The starting design is an antibody Fv that lies across translation initiation factor IF-1 from Oceaniferula. All structures and effects on binding described here come from computation, and none has been tested by experiment.

Target sequence: MFDPPITTTGTINDTSRKPTYDVTLPNGKIIIGHLPKSQAPLREVLQSGDVVNLELTPYDLEKARIVGVVSSSDVTSDQAPA

Starting Fv, numbered sequentially along each chain: VH: QVQLQQSGADLVRPGASVKLSCTASGFTIDKEFMHWVKQRPEQGLEWIGRILPLIDDTKYAPKFQDKATLTADTSSNTAYLQLSSLTSEDTAVYYCGRLAPQDSWGQGTTLTVSS VL: DIVMTQSQKLMSTSVGDRVSITCKASQIISNYVAWYQQKPGQSPKPLIYLASNRHTGVPDRFTGSGSGTDFTLTINNVQSDDLADYFCLQDYDEPHTFGAGTKLELK

The predicted pose of the binder on its target:
Amino acid sequence: MFDPPITTTGTINDTSRKPTYDVTLPNGKIIIGHLPKSQAPLREVLQSGDVVNLELTPYDLEKARIVGVVSSSDVTSDQAPA
Amino acid sequence: QVQLQQSGADLVRPGASVKLSCTASGFTIDKEFMHWVKQRPEQGLEWIGRILPLIDDTKYAPKFQDKATLTADTSSNTAYLQLSSLTSEDTAVYYCGRLAPQDSWGQGTTLTVSS
Amino acid sequence: DIVMTQSQKLMSTSVGDRVSITCKASQIISNYVAWYQQKPGQSPKPLIYLASNRHTGVPDRFTGSGSGTDFTLTINNVQSDDLADYFCLQDYDEPHTFGAGTKLELK
């Protein structure tokens, strides 16, 4: 049976290995985030502390697609979009 | 809270140029892809292009490559769409916005090109 | 360019019915599909993102499904307020492309 993708937010903690990123989930777990093709220009702007939207599949909970950026100027903790 | 306020309706003559604006509040556009979409009554929605303002990175749909110019001013949190060499085919409503997952759209700007 | 085909231009329904609006991509696009509702004189309203996630404030009678090339927006228990145009959008690759739309009306 196919489960729907899991969406969450995470915080970029290391950009030294772009185009992959260490991303801290709300529970503190660090996973690998990657940019899909349409988001590739973000590799030039992502910094530690930036909050991003993530999608994980039920089949690989150690990796996520970065599917957007949440504004970094106002974020003090991980939050879902309203 | 999140708003995209677009410039008001405009009536212009063929051959002219126009610059439409889109000012964001509730978020900073610097690291956001700001998209522009054209809608004509019988033609549906067409993606024009997008800009990533912090690095001035742009991409255009092929049919708009020689028609549209996207710019942004991060200090005023405003994105711009310039349309050149206007014809009646450019009469439309133009939207600015962000796509999913944040997915937010301005109210639209009606442009009428009339001789 | 990726073509998004909404094969039904107009669908007639009754309040309380279940309606399924389809959208087919010309290539595999994973789940990078969004759905929008638009009423006359208004900007598009986001309903669904990443094929199956509802935006905040969207009633749970709206559900999205599909992956790959075939995507569906299902409206359960249709209400009169659901009369609108519905568009799919692929956010897989640039240029991003919309379906031509499906108009939902009451019989």

Heavy-chain Phe33, Leu52, Leu54, Ile55 and Asp57 cover a helical patch of the target made up of Gln39, Pro41, Leu42, Glu44 and Val45. Beside them, heavy-chain Lys31 forms a salt bridge with target Asp50 and hydrogen bonds with Gln47 and the backbone of Val45.

The target's strands provide a second surface, where heavy-chain Pro101 rests on Asn53 and Val67, and light-chain Leu50 on Glu55 and Val67. Light-chain Ser30, Asn31 and Tyr32 hydrogen-bond to target Arg65, with Asn31 also reaching Glu55. Each step is compared with the parent, the best design up to that point.

## Step 1: Heavy-chain 55

For heavy-chain Ile55 to Phe, the predicted verdict on binding is strongly unfavorable. In the parent, this CDR-H2 isoleucine lies against target Glu44 and Val45. The variant cannot be placed reliably on the target, so its contacts are unknown. A rigid aromatic ring may fit poorly where a compact, branched side chain meets the helix. Ile55 stays.

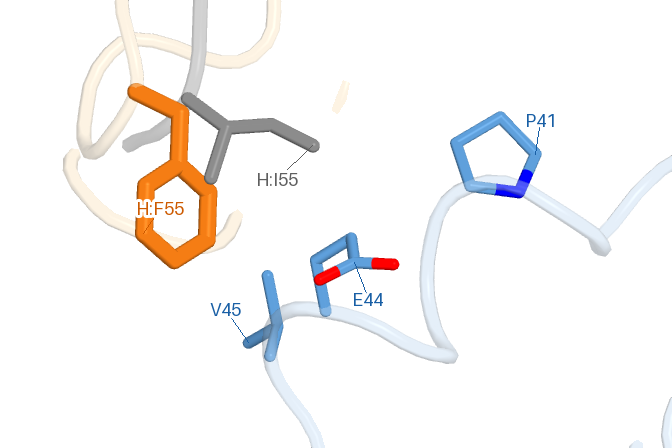
Heavy-chain Ile55 to Phe near target Pro41, Glu44 and Val45, with the old side chain in gray, the new one in orange and target residues in blue. The close-ups each come from a single predicted structure, whose polar contacts are dashed; the discussion ignores those that don't recur across predictions.

## Step 2: Heavy-chain 27 and light-chain 52

Relative to the parent, heavy-chain Phe27 to Tyr with light-chain Ser52 to Arg is predicted to favor complex formation. In CDR-H1, Tyr27 settles against target Ser71, which the phenylalanine only grazed. In CDR-L2, Arg52 brushes target Pro4 much as the serine brushed Pro5.

Heavy-chain Glu32 gains hydrogen bonds to the side chain and backbone of target Ser71, while light-chain Ser30 loses its bond to Arg65. A closer fit around Ser71 may explain the gain, though neither substitution can be credited alone. Both are carried forward.

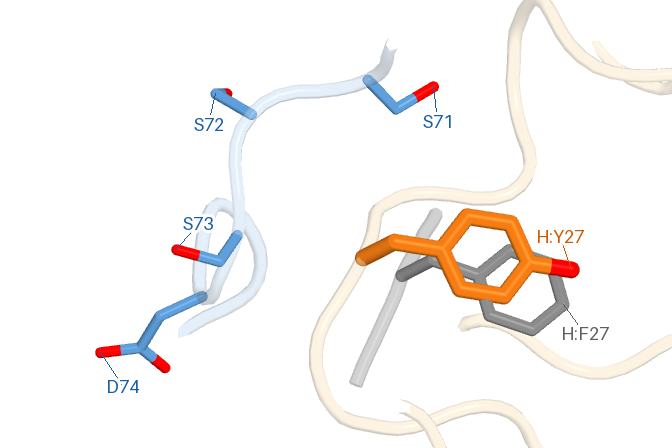
Heavy-chain Phe27 to Tyr beside target Ser71, Ser72, Ser73 and Asp74.

## Step 3: Heavy-chain 26

With heavy-chain Gly26 to Tyr, modeled binding holds steady. The glycine skims target Ser73 and Asp74, and the tyrosine adds only a glancing touch on Ser72. Light-chain contacts appear with target Lys37, Ser38 and Val67, without evident benefit. This edge of CDR-H1 seems to have room for a ring but little for it to grip. The parent is kept.

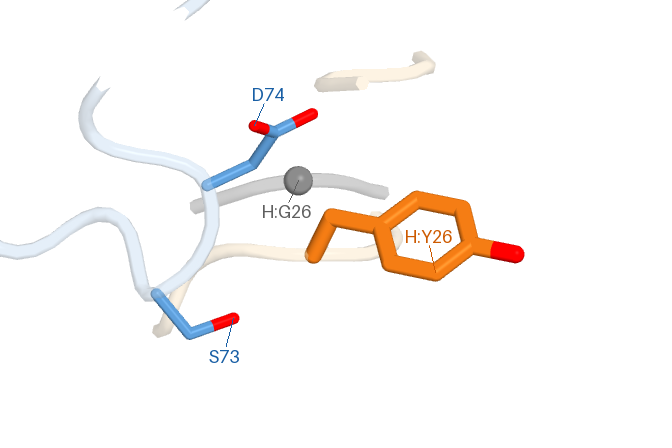
Heavy-chain Gly26 to Tyr beside target Ser73 and Asp74.

## Step 4: Heavy-chain 31 and 32

The variant carrying heavy-chain Lys31 to Arg and Glu32 to His is expected to bind the target less well. Arg31 keeps the lysine's links to target Gln47 and Asp50, and adds a hydrogen bond to Ser73 and a salt bridge with Asp74. However, it gives up the bond to the Val45 backbone.

His32 still lies against target Val69 and Ser71 but lacks the glutamate's hydrogen bonds, and heavy-chain Tyr27 slips off Ser71. The new polar contacts apparently fail to repay these losses. Neither substitution is retained.

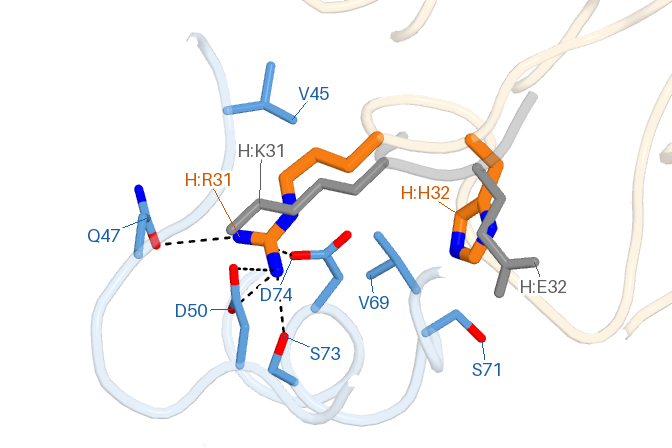
Heavy-chain Lys31 to Arg and Glu32 to His among target Val45, Gln47, Asp50, Val69, Ser71, Ser73 and Asp74.

## Step 5: Heavy-chain 31 and light-chain 32

For heavy-chain Lys31 to Arg paired with light-chain Tyr32 to Arg, the computed effect on binding is very unfavorable. No dependable arrangement of the complex emerges. In the parent, Tyr32 of CDR-L1 leans on target Arg65 and hydrogen-bonds to it, so an arginine here could bring like charges together. Arg31 may also contribute, since both variants containing it fall behind. The parent stands.

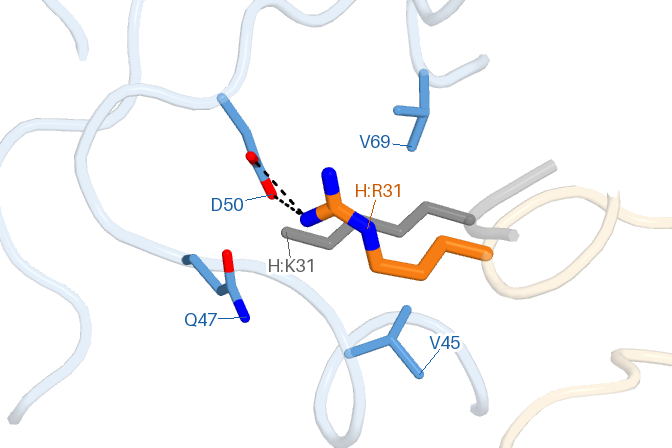
Heavy-chain Lys31 to Arg near target Val45, Gln47, Asp50 and Val69.

## Step 6: Heavy-chain 101

Compared with the parent, heavy-chain Pro101 to Asp is predicted to disfavor complex formation. The CDR-H3 proline spans target Asn53 and Val67, whereas the aspartate hydrogen-bonds to Asn53 and leaves Val67. Light-chain Asp93 picks up a contact with target Lys37. The new bond probably does not offset the lost nonpolar contact, the cost of stripping water from a carboxylate and the loss of proline's rigidity. Pro101 stays.

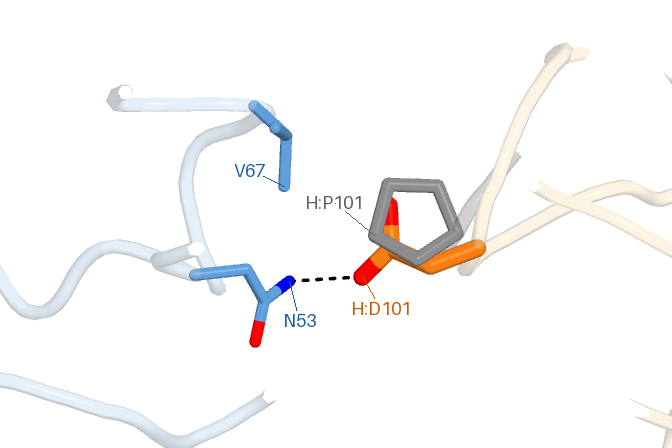
Heavy-chain Pro101 to Asp beside target Asn53 and Val67.

## Step 7: Heavy-chain 27 and light-chain 31

With heavy-chain Tyr27 to Phe and light-chain Asn31 to Trp, predicted binding improves. The restored Phe27 has no lasting contact with the target. Trp31 gives up the asparagine's hydrogen bonds to target Glu55 and Arg65 and instead lies against Phe2, Pro4 and Pro5, a nonpolar N-terminal stretch well suited to an indole ring.

Light-chain Tyr32 gains a hydrogen bond to target Glu55 but no longer leans on Arg65. Heavy-chain Lys31 and Ile55 extend to target Val69 and Pro41, respectively, while heavy-chain Glu32 loses its bonds to Ser71. Burial of nonpolar surface is a plausible source of the gain, although the substitutions are not tested separately. Both pass into the new parent.

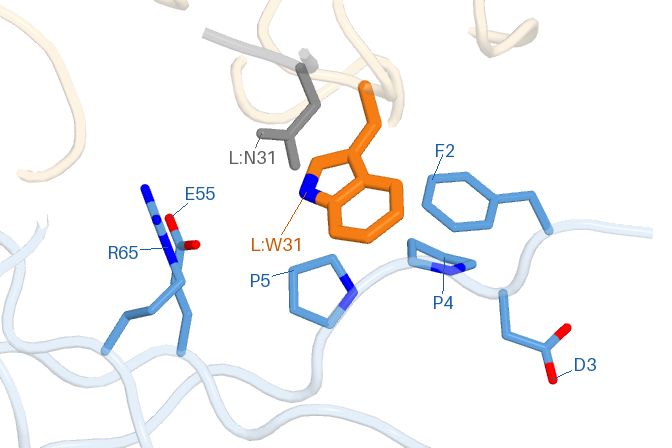
Light-chain Asn31 to Trp with target Phe2, Asp3, Pro4, Pro5, Glu55 and Arg65.

## Step 8: Heavy-chain 54 and light-chain 50

The variant with heavy-chain Leu54 to Val and light-chain Leu50 to Phe is expected to bind far more weakly. Val54 still touches target Val45, but neighboring heavy-chain Leu52 loses its contact there. Light-chain Phe50 meets target Thr7, whereas the leucine lay against Pro5. Both substitutions conserve hydrophobic character, which points to shape as the difficulty, though these modest shifts do not fully explain so large a drop. Both leucines stay.

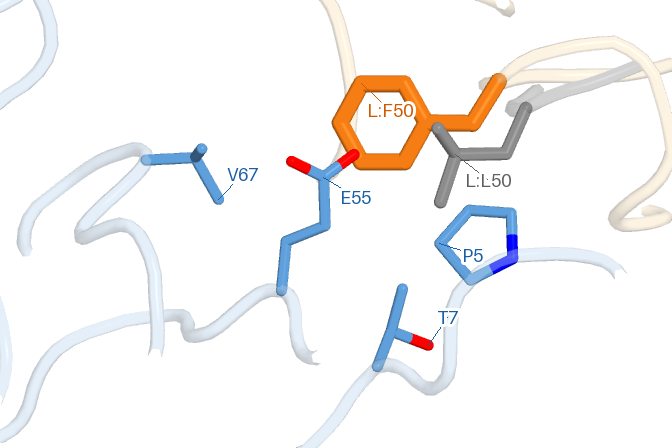
Light-chain Leu50 to Phe near target Pro5, Thr7, Glu55 and Val67.

## Step 9: Heavy-chain 102 and light-chain 94

For heavy-chain Gln102 to Pro with light-chain Glu94 to Arg, the modeled outcome for binding is sharply unfavorable. The original residues, in CDR-H3 and CDR-L3, only graze target Asn53 and Ser38, respectively, and the variant's position on the target is uncertain. The contacts therefore offer little explanation. A second consecutive proline could distort CDR-H3, or the charge reversal could be unwelcome near target Lys37. The parent is unchanged.

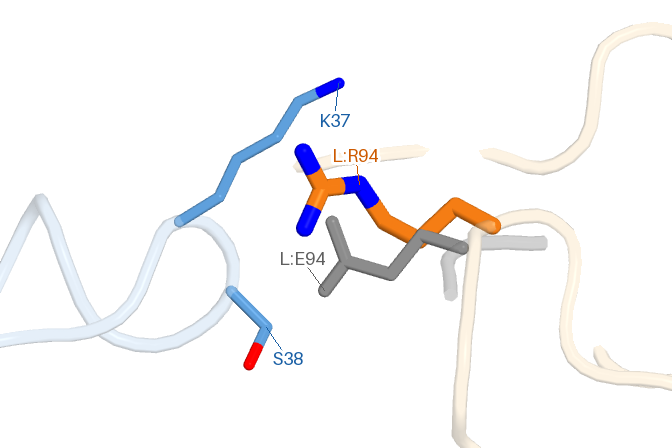
Light-chain Glu94 to Arg near target Lys37 and Ser38, with the variant laid onto the parent's pose.

## Step 10: Heavy-chain 33 and 55

Against the parent, heavy-chain Phe33 to Arg with Ile55 to Leu is predicted to disfavor complex formation severely. Phe33 covers target Gln39, Pro41 and Leu42, and Ile55 covers Pro41, Glu44 and Val45. The variant yields no trustworthy binding geometry. Arginine would put a charge against largely nonpolar surface, and leucine changes the branching at a position that also responds badly to phenylalanine. Either could be responsible, and neither is kept.

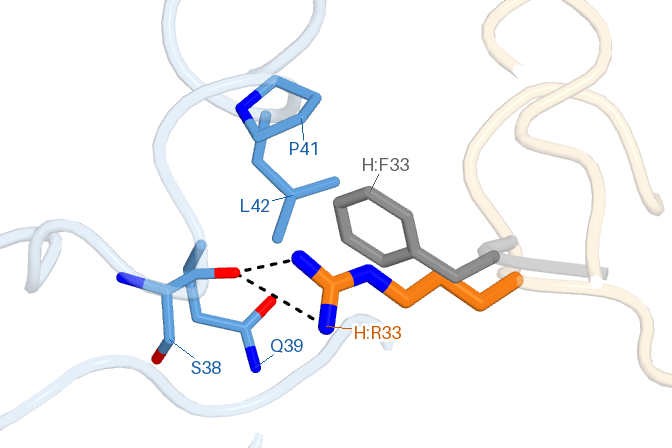
Heavy-chain Phe33 to Arg beside target Ser38, Gln39, Pro41 and Leu42.

## Step 11: Heavy-chain 32

With heavy-chain Glu32 to Gln, computed binding strengthens. The glutamate in this parent only skirts target Val69 and Val70, whereas the glutamine hydrogen-bonds to the Val69 backbone. An amide keeps the same reach, sheds the charge and can donate a hydrogen bond to a backbone carbonyl.

The backbone of heavy-chain Thr28 now bonds to target Ser71, heavy-chain Arg98 forms a salt bridge with target Asp74, and heavy-chain Gln102 also meets Asp74. Removing a negative charge may let this acidic target loop approach. Gln32 is carried forward.

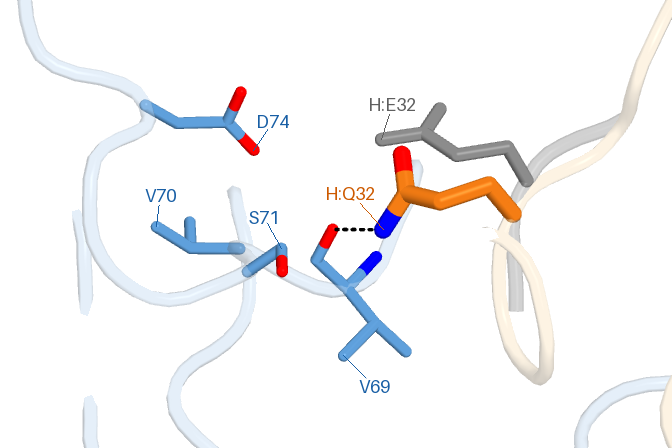
Heavy-chain Glu32 to Gln with target Val69, Val70, Ser71 and Asp74.

## Step 12: Light-chain 52

The light-chain Arg52 to Lys variant is expected to bind about as well as the parent. Both side chains rest against target Pro4, suggesting that the contact needs no guanidinium group. Heavy-chain Gln102 loses its touch on target Asp74 at little apparent cost. Arg52 remains.

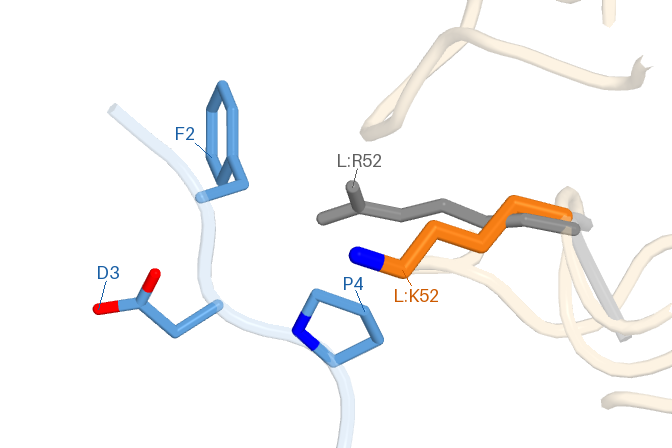
Light-chain Arg52 to Lys near target Phe2, Asp3 and Pro4.

## Step 13: Heavy-chain 32 and light-chain 56

For heavy-chain Gln32 to Trp with light-chain Thr56 to Tyr, the binding prediction is strongly unfavorable. Trp32 lies against target Val69 and Val70 but forfeits the backbone hydrogen bond. In CDR-L2, Tyr56 touches target Pro81 in place of the threonine's hydrogen bond to Asp78.

The links from heavy-chain Thr28, Arg98 and Gln102 to target Ser71 and Asp74 also disappear. One or both rings may displace the target's C-terminal segment from its polar partners. The parent is retained.

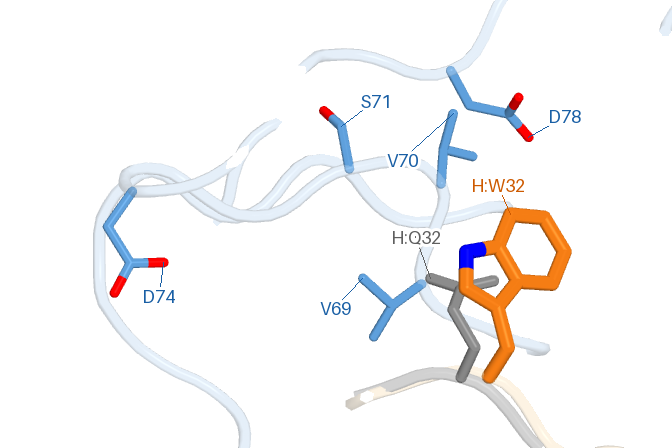
Heavy-chain Gln32 to Trp near target Val69, Val70, Ser71, Asp74 and Asp78.

## Step 14: Light-chain 31 and 52

Relative to the parent, light-chain Trp31 to Leu with Arg52 to Val is predicted to leave complex formation essentially unaffected. Leu31 keeps target Phe2 and Pro4 but loses Pro5, and Val52 meets Pro4 as the arginine did. Light-chain Ile28, Ser30 and Ser67 gather around target Phe2, perhaps compensating for the smaller side chains. The N-terminal patch seems to accept more than one nonpolar shape. The parent is kept.

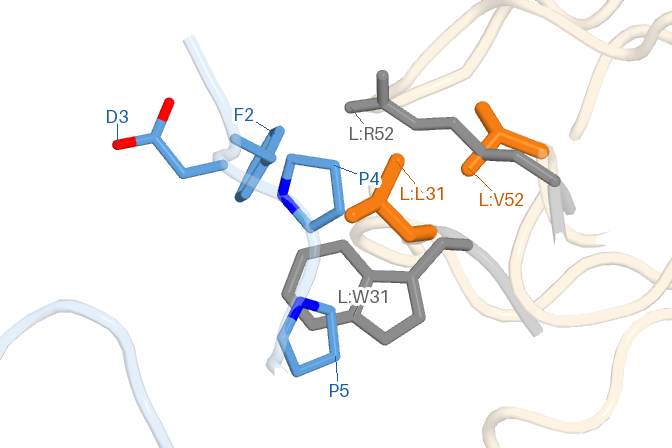
Light-chain Trp31 to Leu and Arg52 to Val beside target Phe2, Asp3, Pro4 and Pro5.

## Step 15: Heavy-chain 52

With heavy-chain Leu52 to Glu, predicted binding weakens greatly. The CDR-H2 leucine nestles among target Pro41, Leu42 and Val45, and the variant has no well-defined placement on the target. A carboxylate here would probably lose its water without finding a polar partner. Leu52 stays.

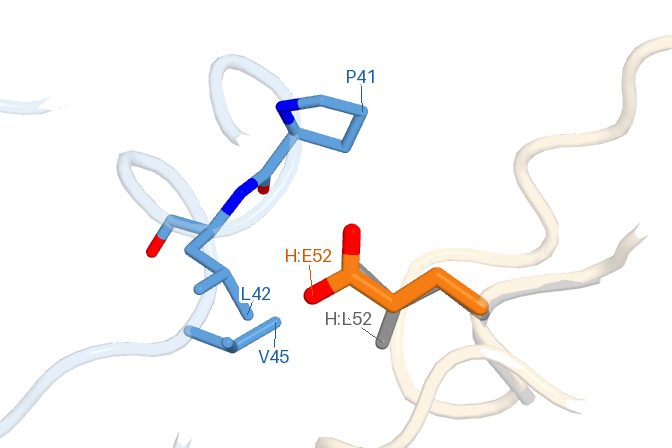
Heavy-chain Leu52 to Glu near target Pro41, Leu42 and Val45, with the variant laid onto the parent's pose.

## The resulting design

The best design is the one from step 11. It differs from the start by heavy-chain Glu32 to Gln and light-chain Asn31 to Trp and Ser52 to Arg. Its interface is modeled with confidence, and its predicted binding is far better than that of the starting Fv.

Final sequence: VH: QVQLQQSGADLVRPGASVKLSCTASGFTIDKQFMHWVKQRPEQGLEWIGRILPLIDDTKYAPKFQDKATLTADTSSNTAYLQLSSLTSEDTAVYYCGRLAPQDSWGQGTTLTVSS VL: DIVMTQSQKLMSTSVGDRVSITCKASQIISWYVAWYQQKPGQSPKPLIYLARNRHTGVPDRFTGSGSGTDFTLTINNVQSDDLADYFCLQDYDEPHTFGAGTKLELK

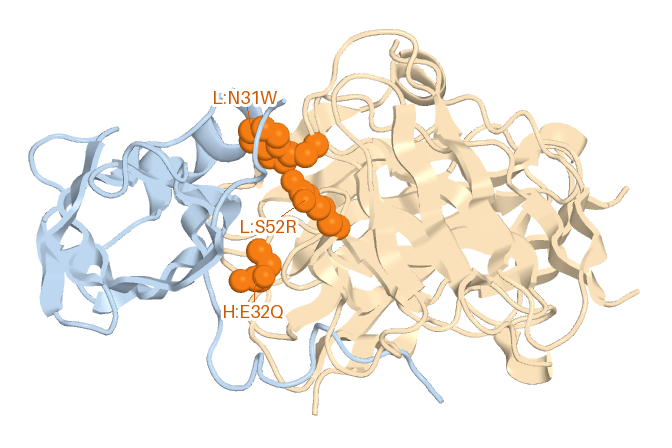
The whole final complex, with the target in pale blue, the binder in pale orange and side chains that differ from the start as orange spheres.

## What the target asks of a binder

Over the target's Pro41, Leu42 and Val45, the predictions favor closely fitted nonpolar side chains: heavy-chain Phe33, Leu52, Leu54 and Ile55. Alongside, they favor heavy-chain Lys31 facing target Asp50. On the strands, they retain heavy-chain Pro101 at target Asn53, light-chain Leu50 at Glu55 and nearby Pro5, and light-chain Tyr32 bonded to Glu55 and Arg65.

The target's N-terminal Phe2 and Pro4 appear to suit a hydrophobic residue at light-chain 31, with latitude at light-chain 52. Its C-terminal segment appears to prefer polar partners: a neutral amide at heavy-chain 32 for the Val69 backbone, heavy-chain Arg98 for Asp74 and light-chain Thr56 for Asp78.

The predictions argue against charge or extra bulk over the helical patch, and against aspartate in place of heavy-chain Pro101. Paired substitutions suggest, less certainly, avoiding a positive charge facing target Arg65 and large rings that displace hydrogen bonds to the C-terminal segment.